The target was a colicin immunity protein from Neisseriaceae, possibly a single domain of it: MTRTELIRLGERILAAEDDEALLEDLMAQFDRHVPHPEGSSLFFYPAGWNARSGSLADYAPTAEEVVDACLAYRPVCL

The starting design was an antibody Fv, heavy chain then light chain, each numbered sequentially from its own first residue: VH: EVQLVESGGGLVQPDGSLRLSCAVSGYSLGHHNLDNWIRQTPGKGLEWVASVLHFRNELYNPSVKGRITISRDGSKNTFYLQMNSLRAEDTAVYYCAKTFRGRHSTYFDVWGQGTLVTVSS VL: DIQLTQSPSSLSASVGDRVTITCRASKSLISNGKIFLNWYQQKPGRAPKLLIYAASKLRSGVPSRFSGSGSGTHFTLTISSLQPEDFATYYCQQSYSADFTFGQGTKVEIK

Here is the predicted structure of the unmutated complex.
Amino acid sequence: MTRTELIRLGERILAAEDDEALLEDLMAQFDRHVPHPEGSSLFFYPAGWNARSGSLADYAPTAEEVVDACLAYRPVCL
Amino acid sequence: EVQLVESGGGLVQPDGSLRLSCAVSGYSLGHHNLDNWIRQTPGKGLEWVASVLHFRNELYNPSVKGRITISRDGSKNTFYLQMNSLRAEDTAVYYCAKTFRGRHSTYFDVWGQGTLVTVSS
Amino acid sequence: DIQLTQSPSSLSASVGDRVTITCRASKSLISNGKIFLNWYQQKPGRAPKLLIYAASKLRSGVPSRFSGSGSGTHFTLTISSLQPEDFATYYCQQSYSADFTFGQGTKVEIK
Repeated sequence: MTRTELIRLGERILAAEDDEALLEDLMAQFDRHVPHPEGSSLFFYPAGWNARSGSLADYAPTAEEVVDACLAYRPVCL
Repeated sequence: EVQLVESGGGLVQPDGSLRLSCAVSGYSLGHHNLDNWIRQTPGKGLEWVASVLHFRNELYNPSVKGRITISRDGSKNTFYLQMNSLRAEDTAVYYCAKTFRGRHSTYFDVWGQGTLVTVSS
Repeated sequence: DIQLTQSPSSLSASVGDRVTITCRASKSLISNGKIFLNWYQQKPGRAPKLLIYAASKLRSGVPSRFSGSGSGTHFTLTISSLQPEDFATYYCQQSYSADFTFGQGTKVEIK
């Protein structure tokens, strides 16, 4: 998938309110096309999120921000 | 249809240990949903206990931190609450619950029917 | 943590009455124009059931006599015409932070 196609898919993920089955299907499609291990979870949770990461309510990325973070991921080989 | 079923409740002595299980059907333990334990004491309200996200993020209520561990086994579609050093105030009905998180909302979507834990004096 | 205080703690009402329950948060539950306050109904011996999310959005399958309003730190749940099946305990819950908290509950009893 191209960057533009991934952004459009991400926008669909962010718009899929109250439709769990659609949301899971779209997130699975996204995850197949990005190297980031957290993948589509980054639409809803910051990378490495835990209790110390602050308010979940303040995390509101754009689809472009998530896609760029996923495509920029480089596995640690050491 | 999504269902959550708790098991493992019962009578336990103070300072004892107990492991609760939540068997999940109708969804896989997913990428954006938290799997949660919530407890309710008689005559008191509801208290969130712990949550786990797919990628190792575990969250605990400070009141139980250090005594309670949430974990999951994706191969069995089950998540757990290990409770140690149990106290009388841990006596409650324990619910497992699934969080739904969308862009504009986060809520406990589906609940189990609960399992009673009694810490005898 | 974010404290939620409900009012009243209990009330008695008749079928057909309008019932209003309030929930006050210790901090604002708004971020980026979104409101992180939910309402649940619980009947004796049963798990809570979601009624309203995002302060005012009715869950699918919930009767339209239930409505929610409010913003910031002050929220209300209204039952426009109380039915026999509505006698239960009602809880507000915040999802602004991941250390979720509930109000203490409001018991609605038959008069």

The structures described here are computed models, and whether a substitution strengthened, weakened or preserved binding was likewise decided by calculation, not by experiment.

## Heavy-chain S105E with light-chain Y96G

The first variant, carrying heavy-chain S105E and light-chain Y96G, was predicted to bind worse than the starting design, which remained the incumbent. Heavy-chain S105 had hydrogen-bonded to target E17, while light-chain Y96 had packed on target S55 and A57. No trustworthy placement emerged for either new residue. A plausible reason is that glutamate brought a negative charge towards acidic E17 while glycine removed the tyrosine ring, though the two effects were not separated.

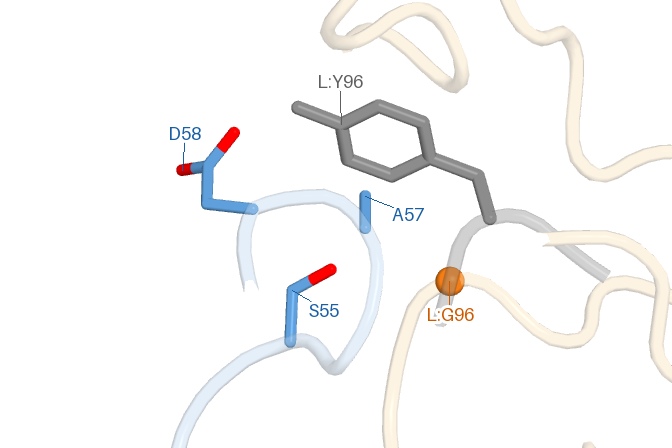
Light-chain Y96G, with the old side chain in gray, the new residue in orange and target residues S55, A57 and D58 in blue. Each close-up shows one of several predicted models, with close polar atoms joined by dashes; the text counts only contacts that most of the models share.

## Heavy-chain H31S, L53I and L59I

Three heavy-chain substitutions, H31S, L53I and L59I, left predicted affinity essentially unchanged, and the incumbent stayed. H31 had made only marginal contact with the target, and S31 made no lasting one. I53 kept its packing on target Y45 but lost W49; I59 kept W49 and A51 but lost N50. Leucine and isoleucine are both apolar and of equal size, which probably explains why so little changed.

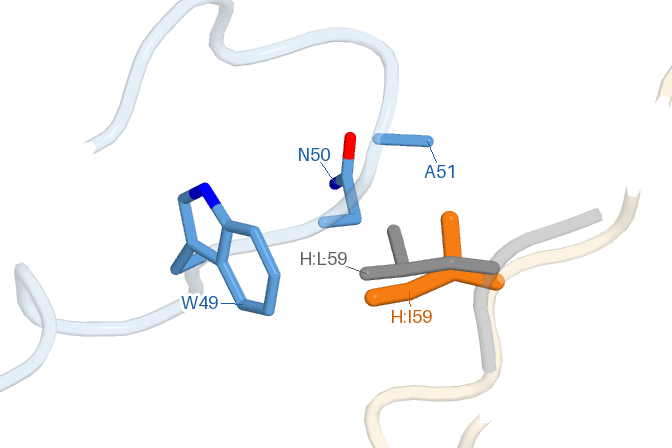
Heavy-chain L59I beside target residues W49, N50 and A51.

## Heavy-chain H32Y, L34Q and F55G

With H32Y, L34Q and F55G together in the heavy chain, the calculation gave a predicted loss, so the incumbent was kept. H32 had packed on target L23, M27 and F44, L34 on Y45 and W49, and F55 on P37 and E38. The variant's own interface could not be modelled reliably. Losing apolar surface at positions 34 and 55 may have contributed, but the share of each substitution is unknown.

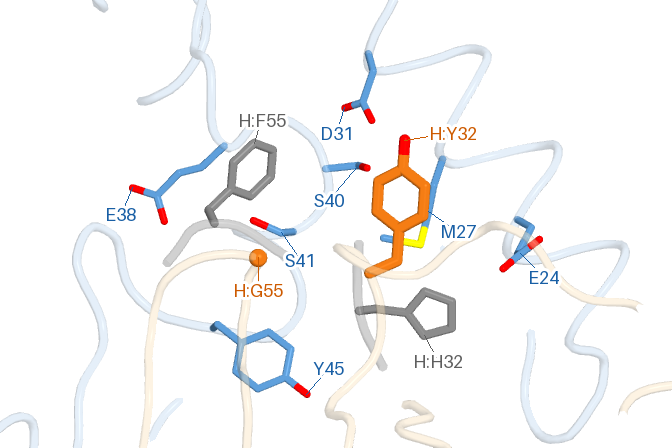
Heavy-chain H32Y and F55G, laid onto the earlier design's pose, near target residues E24, M27, D31, E38, S40, S41 and Y45.

## Heavy-chain L34Q and R101L with light-chain F36Y

This variant paired heavy-chain L34Q and R101L with light-chain F36Y; it was disfavored by the calculation and not carried forward. The R101 side chain had hydrogen-bonded to the backbone of target F44 and L56, and light-chain F36 had packed on A57. Again no dependable arrangement was found for the new residues. Leucine cannot form the side-chain hydrogen bonds that arginine made, a likely but unisolated part of the loss.

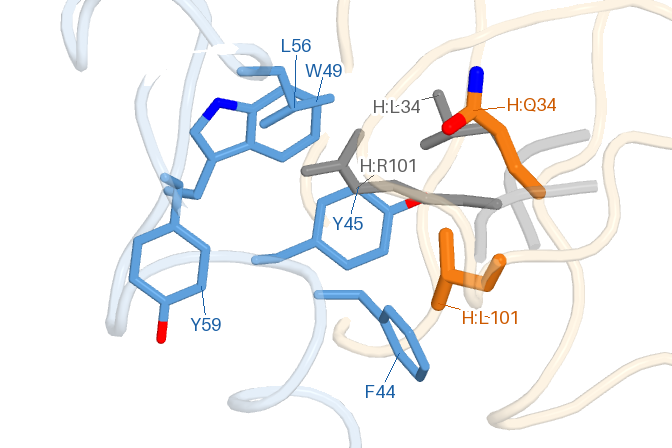
Heavy-chain R101L and L34Q, laid onto the earlier design's pose, near target residues F44, Y45, W49, L56 and Y59.

## Heavy-chain F100D and S105G with light-chain N32R

Heavy-chain F100D and S105G, joined by light-chain N32R, produced a variant predicted to bind more weakly than the incumbent, which stood. F100 had packed on target E20; D100 instead placed a like charge near it. G105 lost the hydrogen bond to E17, whereas light-chain R32 gained packing on A60. The binder also shifted, and heavy-chain H32 lost its contacts with L23, F44 and Y45. Repulsion between D100 and E20 is a reasonable partial explanation.

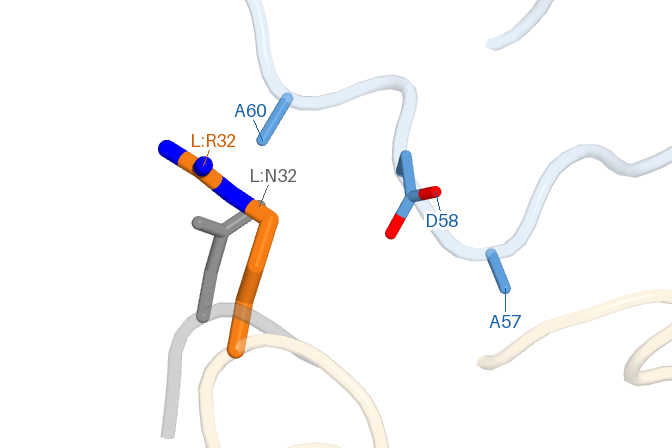
Light-chain N32R beside target residues A57, D58 and A60.

## Heavy-chain L53A with light-chain N32R

Light-chain N32R appeared again, now with heavy-chain L53A, and predicted affinity held level; the incumbent was retained. The smaller A53 lost the packing on target Y45 and kept only marginal contact with W49. Light-chain R32 packed on A60 and hydrogen-bonded to the backbone of D58. The new light-chain contacts may have offset the lost apolar ones, but the variant did not test them separately.

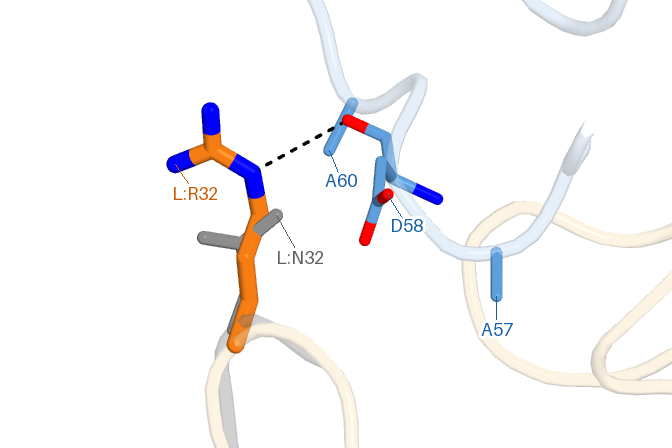
Light-chain N32R beside target residues A57, D58 and A60, in the variant that also carried heavy-chain L53A.

## Heavy-chain H104N with light-chain S97D

Heavy-chain H104N and light-chain S97D together were predicted to bind better, and this variant became the new incumbent. Light-chain S97 had made no steady contact; D97 hydrogen-bonded to target S55. Heavy-chain position 104 brushed against E17 both before and after, while K98 added packing on E20. The new polar contact at S55 is the clearest candidate for the gain, although neither substitution was tested alone.

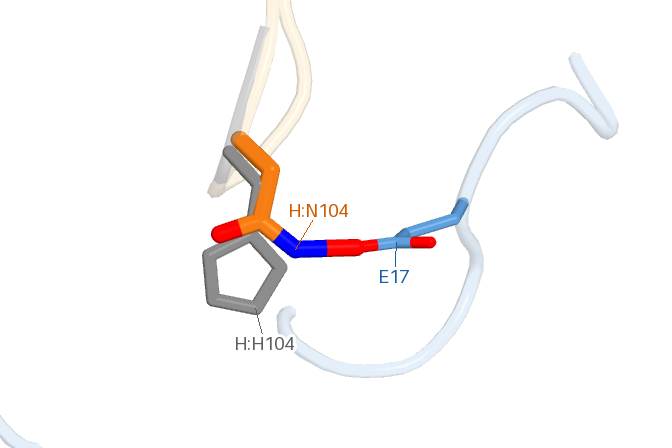
Heavy-chain H104N beside target residue E17.

## Heavy-chain H31S and L53I

On the new incumbent, heavy-chain H31S and L53I gave no appreciable change in predicted affinity, so neither was adopted. S31 still made slight contact with target E24 but no longer reached M27. I53 kept Y45 and added W49. Elsewhere, L59 lost N50 and R101 lost its hydrogen bond to the backbone of L56. The exchange of one similar apolar side chain for another fits the neutral result.

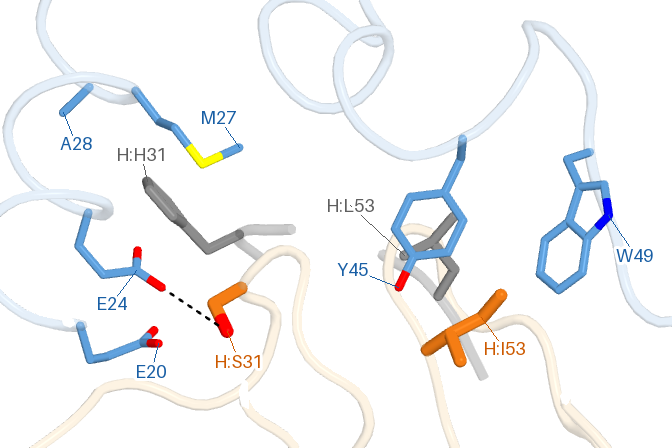
Heavy-chain L53I and H31S near target residues E20, E24, M27, A28, Y45 and W49.

## Heavy-chain H32W and R101L

Combining H32W with R101L in the heavy chain brought a predicted loss, and the incumbent was unchanged. H32 had packed on target E24 and M27; W32 packed on M27 and A28 and hydrogen-bonded to D31 and S40. L101, however, retained only packing on Y45, without R101's hydrogen bonds to the backbone of F44 and L56. Those missing polar contacts may have outweighed what tryptophan gained.

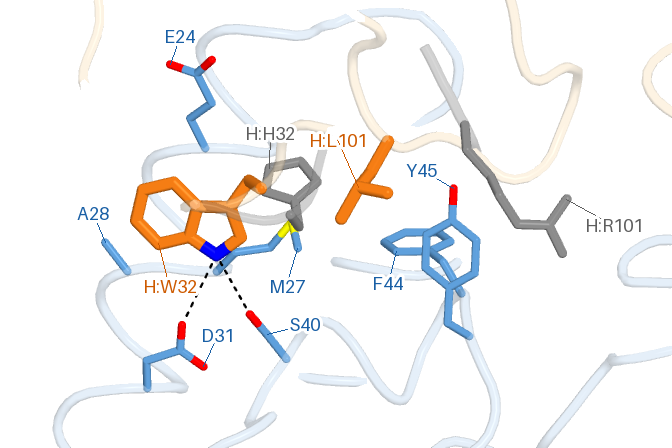
Heavy-chain H32W and R101L near target residues E24, M27, A28, D31, S40, F44 and Y45.

## Heavy-chain N57P and R101L

R101L returned beside heavy-chain N57P, and this variant too was predicted to bind worse than the incumbent, which remained. N57 had made no steady contact, and P57 only grazed target E38. L101 packed on M27 and Y45 but again lacked the hydrogen bonds to F44 and L56. The pose moved, and F55 lost E38 and S41. Loss of arginine's polar contacts is consistent with the result, but proline's effect cannot be excluded.

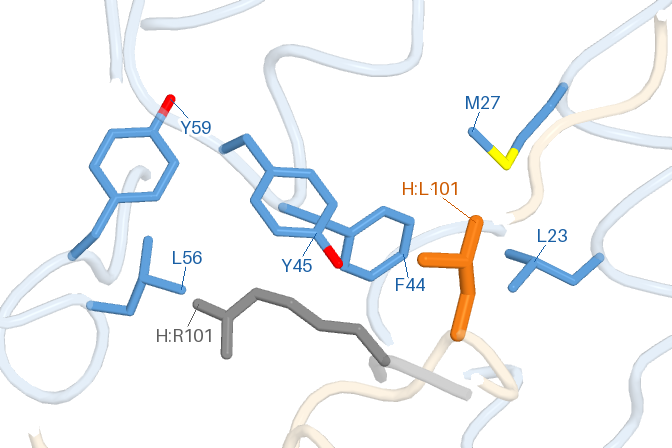
Heavy-chain R101L near target residues L23, M27, F44, Y45, L56 and Y59.

## Heavy-chain Y27L, L34V and K98D

The heavy-chain trio Y27L, L34V and K98D caused a large predicted decrease in affinity, leaving the incumbent in place. K98 had formed a salt bridge with target E20; D98 made no steady contact. V34 lost the packing on W49, and L27 lost a marginal touch on E24. The pose shifted, taking R101's backbone-directed hydrogen bonds with it. Replacing a positive charge with a negative one near E20 probably mattered, though the three changes came together.

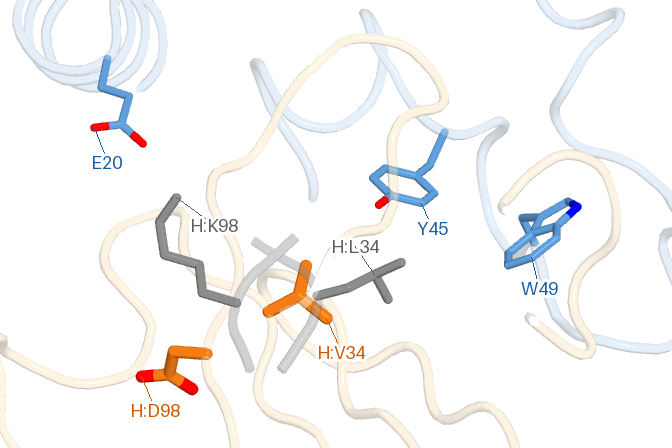
Heavy-chain L34V and K98D near target residues E20, Y45 and W49.

## Heavy-chain L53Y and R103M

For heavy-chain L53Y and R103M, the calculation found binding about equal to the incumbent's, and the incumbent was kept. Y53 packed on target Y45 and W49 and hydrogen-bonded to S41, while M103 preserved R103's packing on L14. Against this, F55 lost S41, L59 lost N50 and K98 lost its packing on E20. Gains at position 53 may simply have been balanced by these losses.

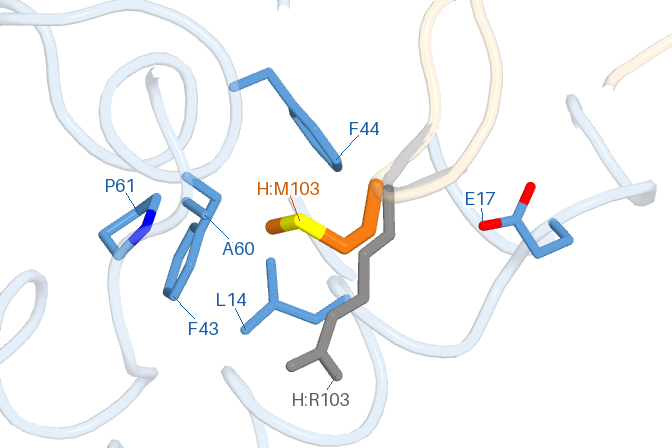
Heavy-chain R103M near target residues L14, E17, F43, F44, A60 and P61.

## Heavy-chain F100L and R101W

Heavy-chain F100L and R101W were tried side by side, and predicted affinity decreased; the incumbent stood. F100 had packed on target D18, E20 and L23, but L100 reached only E20. W101 packed on L23 and M27 and gave up arginine's hydrogen bonds to the backbone of F44 and L56. The pose also shifted. Both the smaller residue at 100 and the lost polar contacts at 101 are plausible contributors.

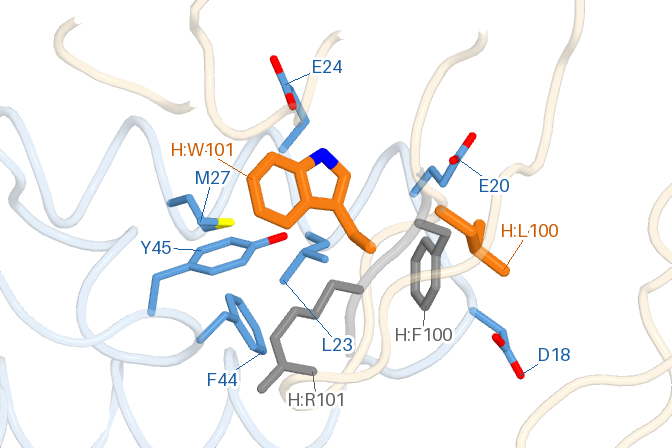
Heavy-chain R101W and F100L near target residues D18, E20, L23, E24, M27, F44 and Y45.

## Heavy-chain N57H, F100L and N104S

A variant with heavy-chain N57H, F100L and N104S was predicted to bind more weakly, so the incumbent was not replaced. L100 once more kept E20 but lost target D18 and L23. H57 made only marginal contacts, and S104 touched E17 as lightly as N104 had. The pose shifted. Leucine's smaller apolar surface at position 100 offers a possible reason, with the other substitutions still confounding it.

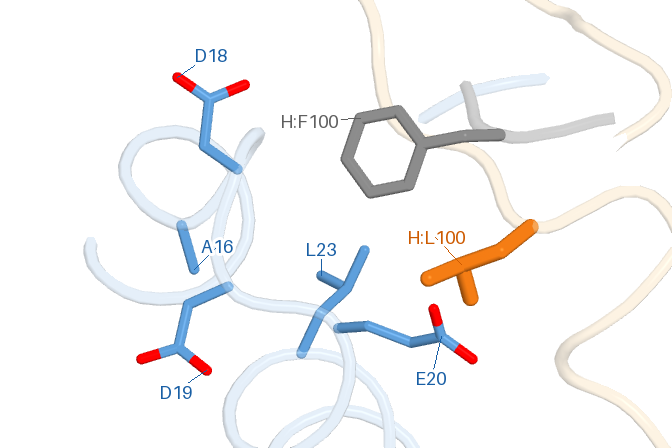
Heavy-chain F100L near target residues A16, D18, D19, E20 and L23.

## Heavy-chain N57G with light-chain K34R and A98L

Heavy-chain N57G, light-chain K34R and light-chain A98L together gave a large predicted gain, and all three were carried forward in a new incumbent. Light-chain R34 hydrogen-bonded to the backbone of target A57 and Y59, where K34 had only touched A60. L98 kept L56 but lost W49. Beside G57, heavy-chain R56 gained hydrogen bonds to W49 and A51. These added polar contacts may explain the gain, but credit cannot be divided among the substitutions.

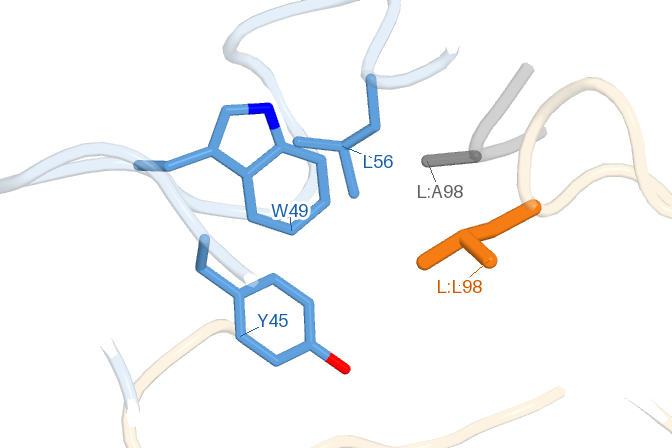
Light-chain A98L beside target residues Y45, W49 and L56.

## Heavy-chain F100R with light-chain L98Y

Heavy-chain F100R and light-chain L98Y were strongly disfavored by the calculation, and the incumbent held. F100 had packed on target E17, D18, D19, E20 and L23; R100 replaced this with a hydrogen bond to the backbone of E17. Light-chain Y98 kept L56 and even added W49. Loss of the aromatic packing at position 100 may have contributed, but the contacts do not fully account for so large a drop.

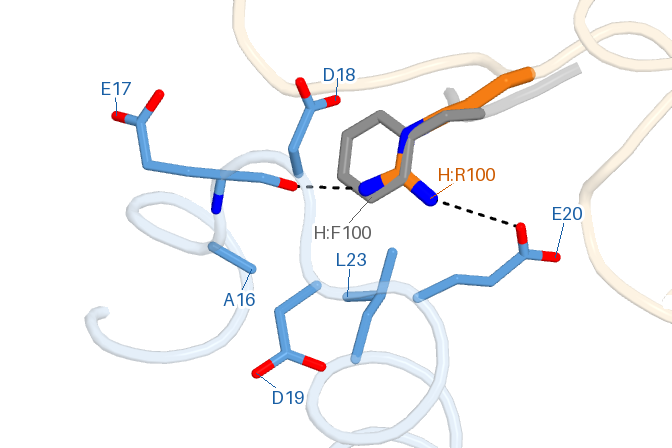
Heavy-chain F100R near target residues A16, E17, D18, D19, E20 and L23.

## Heavy-chain L53I with light-chain R59K

Heavy-chain L53I, now accompanied by light-chain R59K, was predicted to bind more tightly, and both substitutions entered the new incumbent. I53 packed on target W49 as well as Y45. Light-chain K59 preserved the salt bridge with D18 and added packing on it, while S60 gained a side-chain hydrogen bond to the same residue. Keeping the positive charge opposite D18 fits the result, though the source of the gain was not isolated.

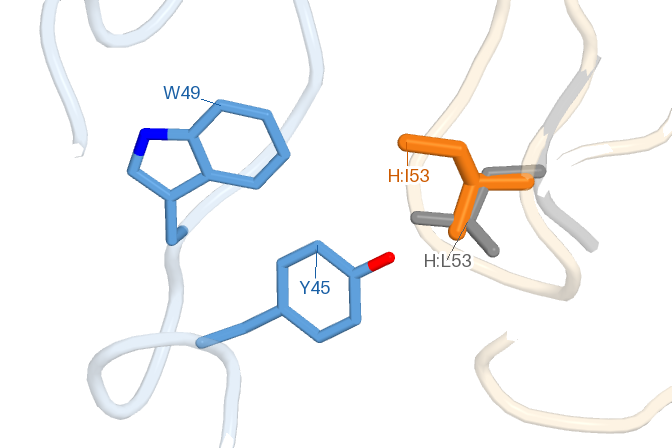
Heavy-chain L53I beside target residues Y45 and W49.

## Heavy-chain T99V and G102S with light-chain S60Q

Heavy-chain T99V and G102S, combined with light-chain S60Q, led to a large predicted loss; the incumbent was retained. Q60 kept the backbone hydrogen bond to target D18 but lost the one made by the serine side chain. V99 lost slight contact with E20, and S102 made only marginal contacts. Heavy-chain R101 and light-chain Y53 also lost hydrogen bonds, to Y45 and E17. Fewer polar contacts may be part of the reason, but the size of the loss remains unexplained.

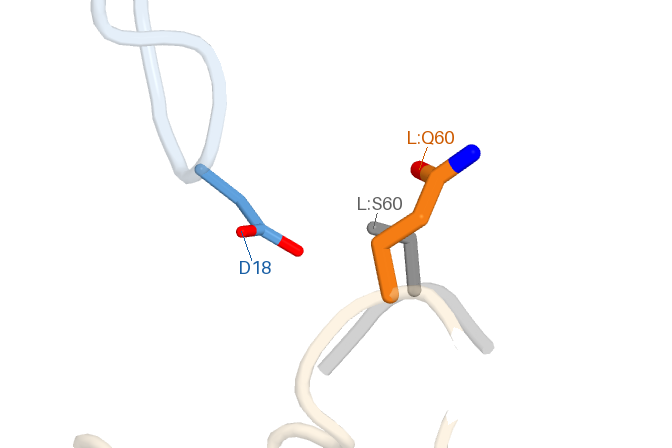
Light-chain S60Q beside target residue D18.

## The overall best design

The best design overall was the last incumbent, with heavy-chain L53I, N57G and H104N and light-chain K34R, R59K, S97D and A98L. It was predicted to bind far better than the starting design: VH: EVQLVESGGGLVQPDGSLRLSCAVSGYSLGHHNLDNWIRQTPGKGLEWVASVIHFRGELYNPSVKGRITISRDGSKNTFYLQMNSLRAEDTAVYYCAKTFRGRNSTYFDVWGQGTLVTVSS VL: DIQLTQSPSSLSASVGDRVTITCRASKSLISNGRIFLNWYQQKPGRAPKLLIYAASKLKSGVPSRFSGSGSGTHFTLTISSLQPEDFATYYCQQSYDLDFTFGQGTKVEIK

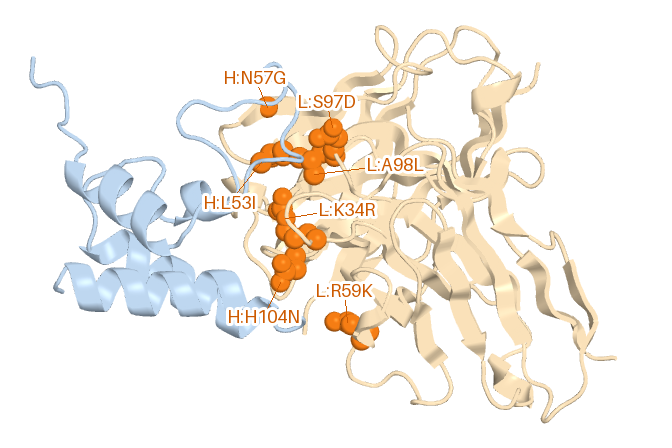
The whole final complex, with the target in pale blue, the binder in pale orange and the side chains that differ from the start shown as orange spheres.

## What this target wants from a binder

The predictions favored positive charge facing the target's acidic stretch: heavy-chain K98 against E20, and light-chain K57 and K59 against E17 and D18. Aspartate at heavy-chain 98 or 100, or glutamate at 105, appeared only in variants that were predicted to bind worse.

Heavy-chain F100 favored a large aromatic side chain; aspartate, leucine and arginine all accompanied losses. Heavy-chain R101 favored a side chain able to hydrogen-bond around F44 and Y45, since neither leucine nor tryptophan served in its place. H32 also seemed best kept, as tyrosine and tryptophan both came with losses. Every one of these tests included other substitutions, so the lessons are strong suggestions rather than proofs.

Heavy-chain position 53, facing Y45 and W49, was more forgiving: isoleucine, alanine and tyrosine each appeared in variants that matched the incumbent, and isoleucine also in one that improved on it. On the light chain, the favored design used R34 and D97 for polar contacts around S55 to Y59, and apolar L98 against L56. The predictions advised against glycine at light-chain 96, tyrosine at 98 and glutamine at 60, though none was tested alone.